# Sequence changes in a minibinder directed at ribosomal protein uL22

The target is the bacterial large ribosomal subunit protein uL22.

Target sequence: MVSAGRAVAKYIKTSPYKMRKVIDLIRGKDVNLALGLLENVEKRSRIYLIRALKSAIASAKQGGKVKQDDLFIWKITADDGPTMRRYKAAAMGRATMIRKRTSHITIELGRTETPKIGKK

Starting binder sequence: HFESEKELEESLELVEEDMEELEEDMEAYEMLLSQYIENGGNPEDKKILEQMGDTRKNIAADINSIILTLQ

In silico complex, binder last:
């Protein structure tokens, strides 16, 4: 089975845990509904997921035969990206290490079943 | 309509956050470099060299995040 459209966004500065919570909200949803649901989520996840979803929709529409209303989120995952070590100055000339997690998002769209209104 | 203005506004807020982190990472690098120089610039001081390397990676990640947000 081949996805109707696909997008990958890598090195997003948000933990996979936070990203997966938002992803669970939209998995399997119609793309228009998913875009609406994303309006109410945390800012960084919202921006990157909306962009990735729009990119996947554009990928699906490249052939000119698929309408946005016919698309749903078939597969969506967040994988672990690199963990970055950030150092902040601390007392006594020491540095405190803070870990920053990143994520890679993959979206694959499917087509909803037809028929369309007014066509047989 | 508001979605387009909201997306732009929040994208600029994310860029602002990333720019603040970039500034902090650049300050951290200067701090580590100053310590390295004051300690005689010993190329065998693996710990401080690793911390400087990690900080360079953080700077690159901050810049990449800004670019991704503005695409």
């Amino acid at each position: 089975m081949v996805s109707a459209g696909r997008a990958v966004a890598k090195y997003i500065k948000t933990s996979p845990y936070k990203m997966r919570k938002v992803i669970d909200l939209i998995r399997g949803k119609d793309v228009n509904l998913a875009l609406g649901l994303l309006e109410n989520v945390e800012k960084r996840s919202r921006i990157y997921l909306i962009r990735a979803l729009k990119s996947a929709i554009a990928s699906a529409k490249q052939g000119g035969k698929v309408k946005q209303d016919d698309l749903f989120i078939w597969k969506i995952t967040a994988d672990d990206g690199p963990t970055m070590r950030r150092y902040k100055a601390a007392a006594m000339g020491r540095a405190t290490m803070i870990r920053k997690r990143t994520s890679h998002i993959t979206i694959e769209l499917g087509r909803t079943e037809t028929p369309k209104i007014g066509k047989k | 309509h508001f979605e387009s203005e909201k997306e732009l506004e929040e994208s600029l807020e994310l860029v602002e956050e990333d720019m603040e982190e970039l500034e902090e990472d650049m300050e951290a690098y200067e701090m580590l470099l100053s310590q390295y120089i004051e300690n005689g610039g010993n190329p065998e001081d693996k710990k401080i060299l690793e911390q400087m390397g990690d900080t360079r990676k953080n700077i690159a990640a901050d810049i990449n995040s800004i670019i991704l947000t503005l695409q």

Both the structures and the effect of each sequence change are inferred by computation rather than measured.

(1) With L14→E in place, the binder is predicted to bind far worse than the starting design. L14, on the binder's first helix, rests against target K43, R44 and I47, whereas the mutant cannot be placed reliably on the target. Despite the positive charges nearby, the site probably needs a nonpolar group to cover the isoleucine and the hydrocarbon stems of the two basic residues. The starting design remains the current lead.

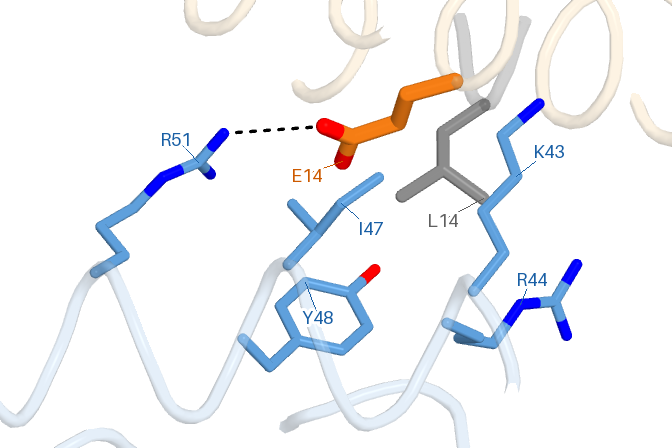
L14→E beside target K43, R44, I47, Y48 and R51, with the old side chain gray, the new one orange and the target's residues blue. The close-ups each come from a single predicted structure, whose polar contacts are dashed; the text follows the consensus of the predictions, so the two can differ.

(2) If E50→D and D54→V are applied together, predicted binding falls steeply. In the current lead, both of these second-helix acids form salt bridges with target R85, and D54 also lies against R85 and Y87, hydrogen bonding to the latter. The mutant has no dependable binding mode. Shortening one acid and removing the other may undo this anchor, although their effects cannot be separated here. Neither change is kept.

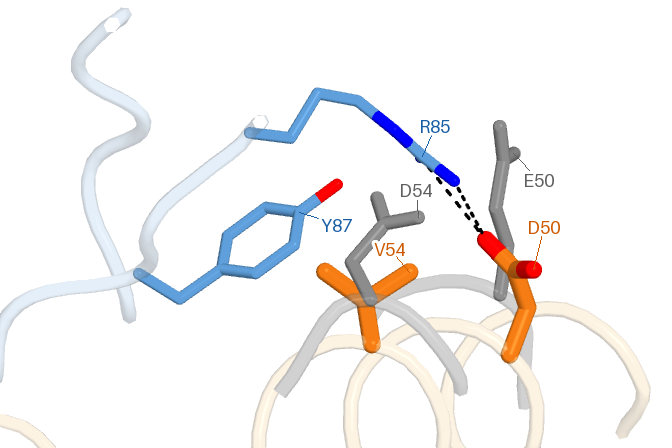
E50→D and D54→V with target R85 and Y87.

(3) Consider Q51→M. Relative to the current lead, the predicted affinity is raised. Both side chains reach from the second helix to target Y87, but the flexible, nonpolar methionine plausibly suits an aromatic ring better than an amide does. Elsewhere, binder N58 gains contact with target R86, and binder E3 replaces E7 as the partner of target K54. This mutant becomes the current lead.

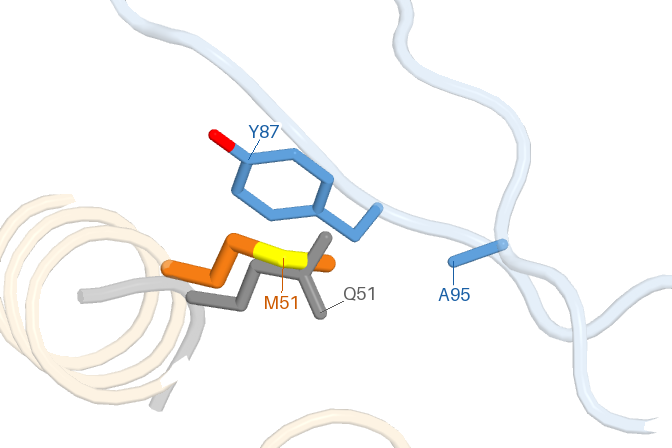
Q51→M with target Y87 and A95.

(4) E17→K and D54→E on the binder: computed binding is sharply down against the current lead. On the first helix, E17 pairs with target K43 and R44, while lysine, which shares their charge, finds no lasting partner. E54 retains the salt bridge to target R85 and the hydrogen bond to Y87 but loses its packing against that tyrosine. Either change could be responsible, and both are discarded.

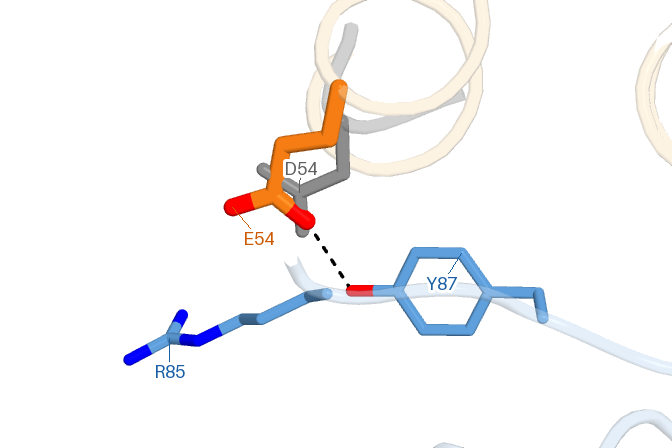
D54→E with target R85 and Y87.

(5) With E21→S in place, the binder is expected to bind about as well as the current lead. E21, on the first helix, forms a salt bridge with target K13 and leans on R86. Serine instead hydrogen bonds to R86, and binder N58 loses its contact with that arginine. The bridge may be dispensable because binder D18 and D62 also pair with target K13. E21 is retained.

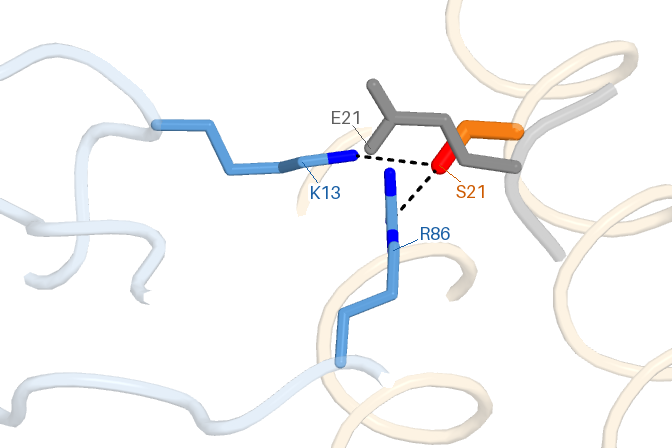
E21→S with target K13 and R86.

(6) If L14→D is applied, predicted binding drops far below that of the current lead. The leucine's packing against target K43, R44 and I47 gives way to a complex with no well-defined arrangement. Both acids thus fare alike, which supports the inference that this position needs nonpolar surface more than complementary charge. Leucine stays.

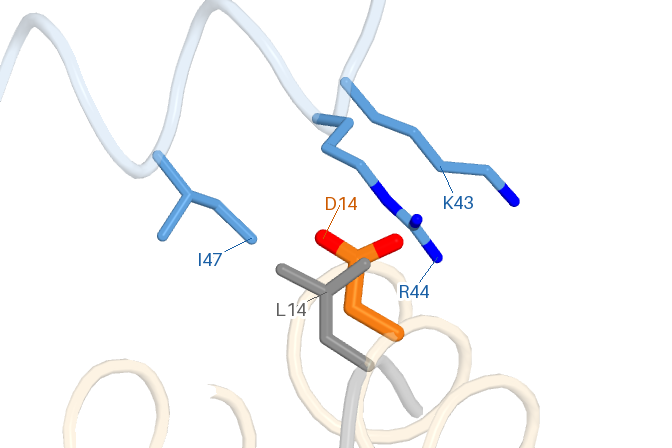
L14→D with target K43, R44 and I47.

(7) Consider L68→W. The modelled affinity is neither appreciably raised nor lowered. Near the end of the second helix, tryptophan preserves the backbone hydrogen bond to target R51 and adds packing against A9, Y48 and R51. Binder E7 and Q71 gain polar contacts with target K54 and R51, respectively, but binder L14 parts from target K43, and binder S65 from target K13 and R44. These gains and losses may cancel, and the change is not adopted.

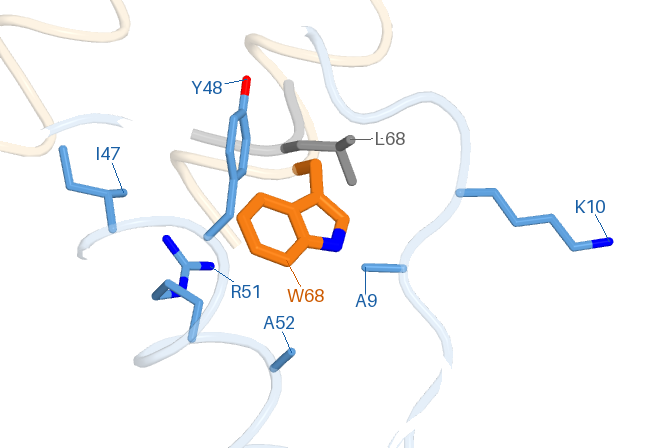
L68→W with target A9, K10, I47, Y48, R51 and A52.

(8) E13→S on the binder: predicted binding is essentially flat. A hydrogen bond replaces this first-helix residue's salt bridge to target K43, and binder Q71 gains a backbone hydrogen bond with target R51. Because binder E17 also pairs with that lysine, the charge at position 13 is probably redundant. The current lead is unchanged.

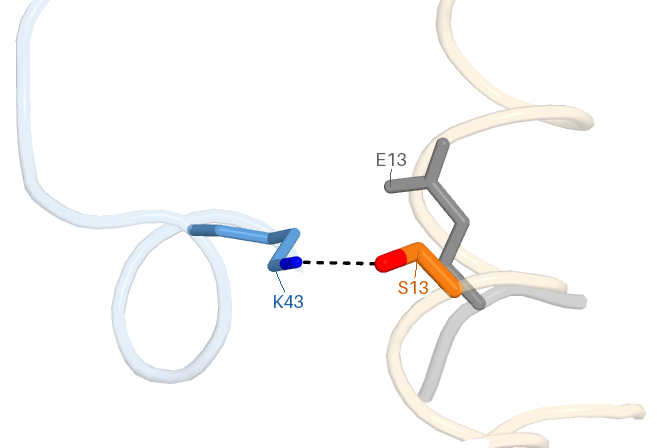
E13→S with target K43.

(9) With M51→Y and T55→F in place, the binder is predicted to bind far worse. In the current lead, M51 lies against target Y87, which T55, a helical turn away, only grazes. The mutant cannot be positioned with any certainty. Two aromatic rings might crowd the tyrosine, but neither change is tested alone, and neither is carried forward.

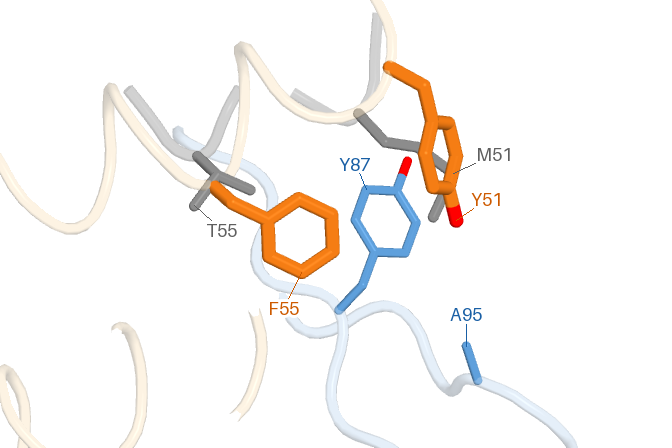
M51→Y and T55→F with target Y87 and A95.

(10) If L14→W and N58→D are applied, computed binding declines severely, and no trustworthy complex emerges. Tryptophan may be too large for the leucine's place among target K43, R44 and I47. On the second helix, N58 touches target R86 and hydrogen bonds to the backbone of R85, a bond that could require the amide donor that aspartate lacks. The two explanations cannot be distinguished, and the current lead stands.

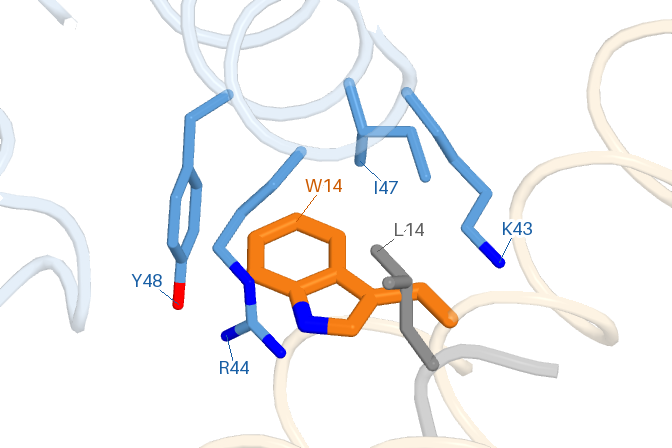
L14→W with target K43, R44, I47 and Y48.

(11) Consider L32→M with M51→Q. Relative to the current lead, the predicted affinity is lowered. L32, on the first helix, has no persistent target contact, whereas M32 reaches target Y87. Q51 still touches that tyrosine, and binder Q71 gains a backbone hydrogen bond with target R51. The contacts alone do not explain the decline, but reversing the favorable change of mutant 3 is a plausible cause. Both changes are dropped.

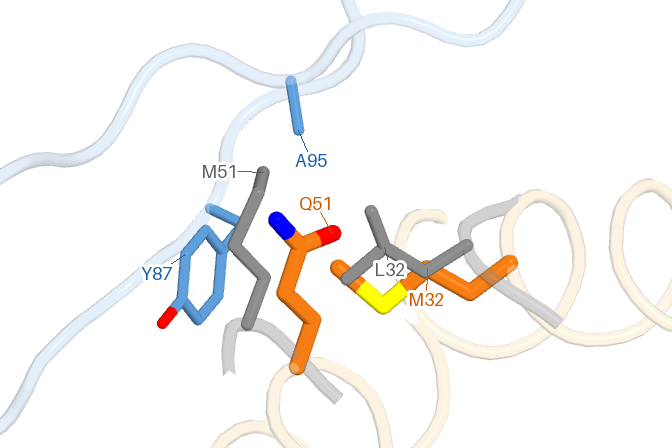
L32→M and M51→Q with target Y87 and A95.

(12) M51→Y and D54→E on the binder: modelled binding is far down. The original residues engage target Y87 and, through D54, R85, while the mutant's placement is too uncertain to assign contacts. Each change has already appeared in another strongly unfavorable pair, suggesting that this patch tolerates little extra bulk, although neither is isolated. M51 and D54 remain.

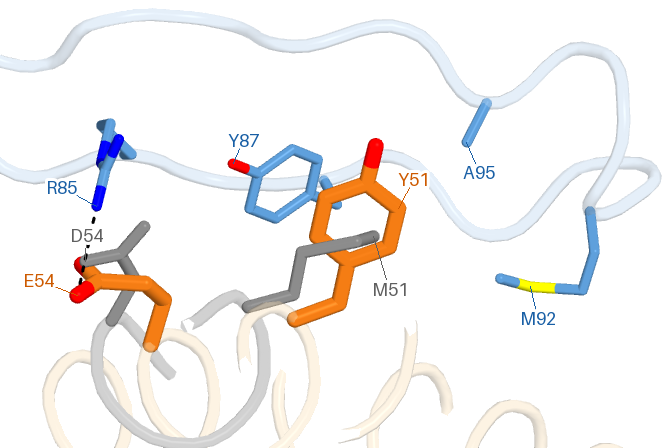
M51→Y and D54→E with target R85, Y87, M92 and A95.

(13) With L32→F and K57→F in place, the binder is predicted to bind better. F32 reaches target Y87, which leucine does not steadily contact. On the second helix, K57 only brushes target M84, whereas F57 settles against P82 and M84. Binder N58 and A61 also meet target M84, although binder M31 leaves target A89 and binder L68 loses its backbone bond to target R51. Broader nonpolar contact probably explains the gain, which can be credited only to the pair. This mutant becomes the current lead.

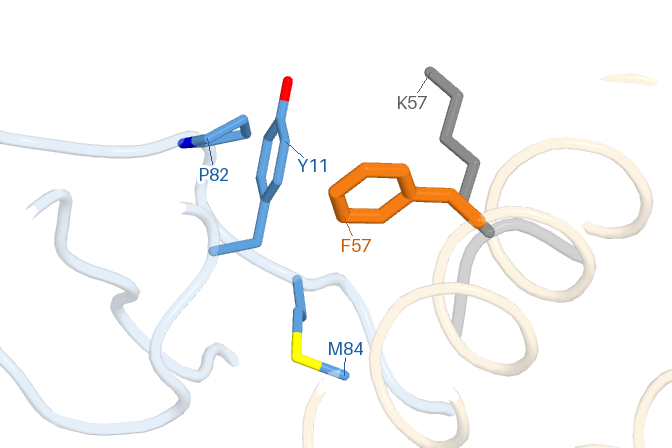
K57→F with target Y11, P82 and M84.

(14) If D54→S is applied, expected binding falls greatly, leaving no credible docked arrangement. This single change shows that the predictions depend on D54 itself. Serine is short and uncharged, and presumably cannot combine a salt bridge to target R85 with packing and hydrogen bonding at Y87. The paired mutants carrying valine or glutamate are consistent with a need for both the charge and the length of aspartate, which is kept.

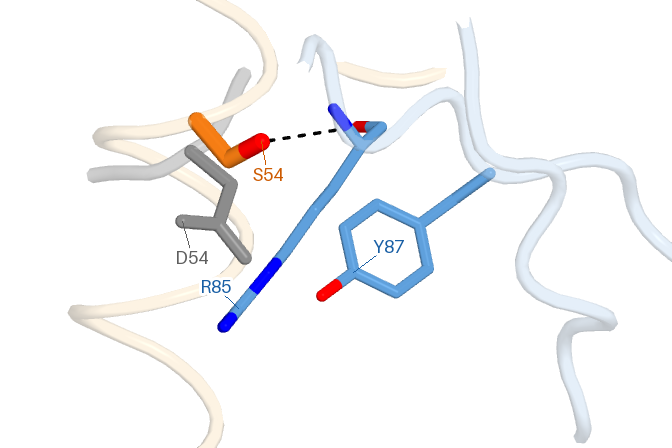
D54→S with target R85 and Y87.

(15) Consider A61→M. Relative to the current lead, the computed affinity is raised. Alanine at this second-helix position touches only target M84, while methionine extends to Y11 and T102 as well, probably filling space that a methyl group leaves open. Binder F57 gives up its contact with target M84, and binder L68 recovers its backbone hydrogen bond to target R51. The change joins the current lead.

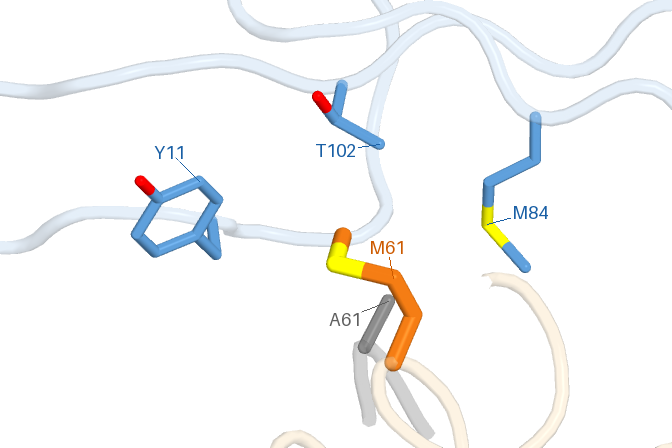
A61→M with target Y11, M84 and T102.

(16) S65→E on the binder: predicted binding is down by a wide margin. S65, on the second helix, lies against target K13 and hydrogen bonds to R44. Glutamate keeps the K13 contact, forms a salt bridge with R44, and both touches and hydrogen bonds to Y48. Binder K6 and E7 gain bridges to target E39 and K54, while binder L14 loses contact with target K43. These contacts do not account for so large a loss; one possibility is that confining a longer, charged side chain here is costly. Serine is retained.

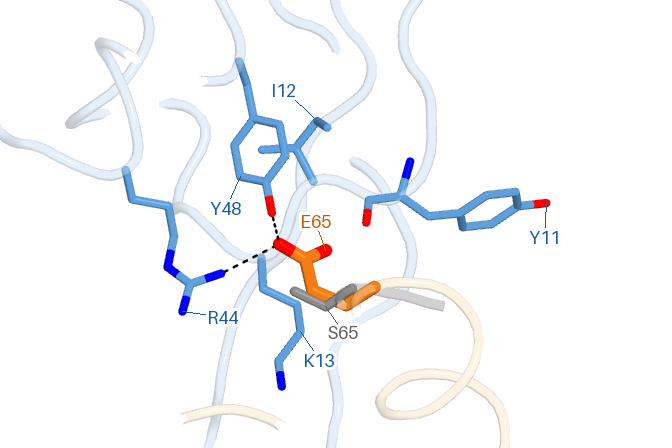
S65→E with target Y11, I12, K13, R44 and Y48.

The best design overall is mutant 15, which carries L32→F, Q51→M, K57→F and A61→M. Its interface is modelled with confidence, and it is predicted to bind far better than the starting design.

Final binder sequence: HFESEKELEESLELVEEDMEELEEDMEAYEMFLSQYIENGGNPEDKKILEMMGDTRFNIAMDINSIILTLQ

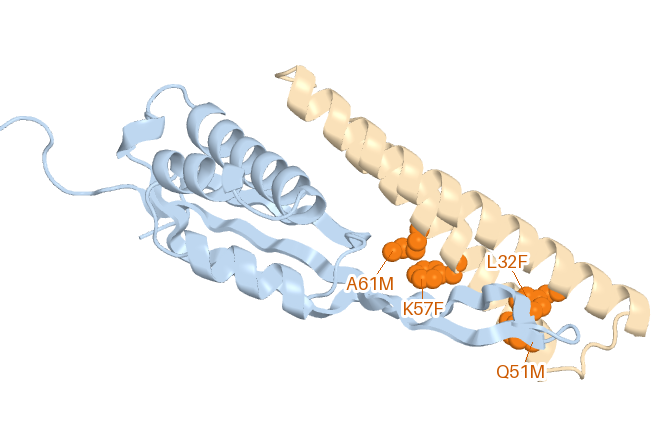
The whole final complex, with the target pale blue, the binder pale orange and the side chains that differ from the start as orange spheres.

Against this target, the predictions favor an acidic helical face combined with well-fitted nonpolar side chains. The clearest requirements on the binder are leucine at 14, against target K43, R44 and I47, aspartate at 54, against target R85 and Y87, and a small serine rather than glutamate at 65. Binder E17, D18, E24, D25, E50 and D62 supply further salt bridges, although none is tested alone, while E13 and E21 can each become serine with little predicted effect. The modelled gains come from methionine at 51 beside target Y87, methionine at 61 among target Y11, M84 and T102, and the phenylalanines introduced together at 32 and 57, which in the final design meet target Y87 and A95, and P82, respectively.

The predictions disfavor acids at binder position 14, glutamate at 65 and replacement of D54. Paired changes argue more tentatively against lysine at 17, aspartate at 58 and aromatic bulk at 14, 51 or 55. Added contacts are not sufficient grounds for a change, since neither a larger packing surface nor a new salt bridge necessarily raises the predicted affinity.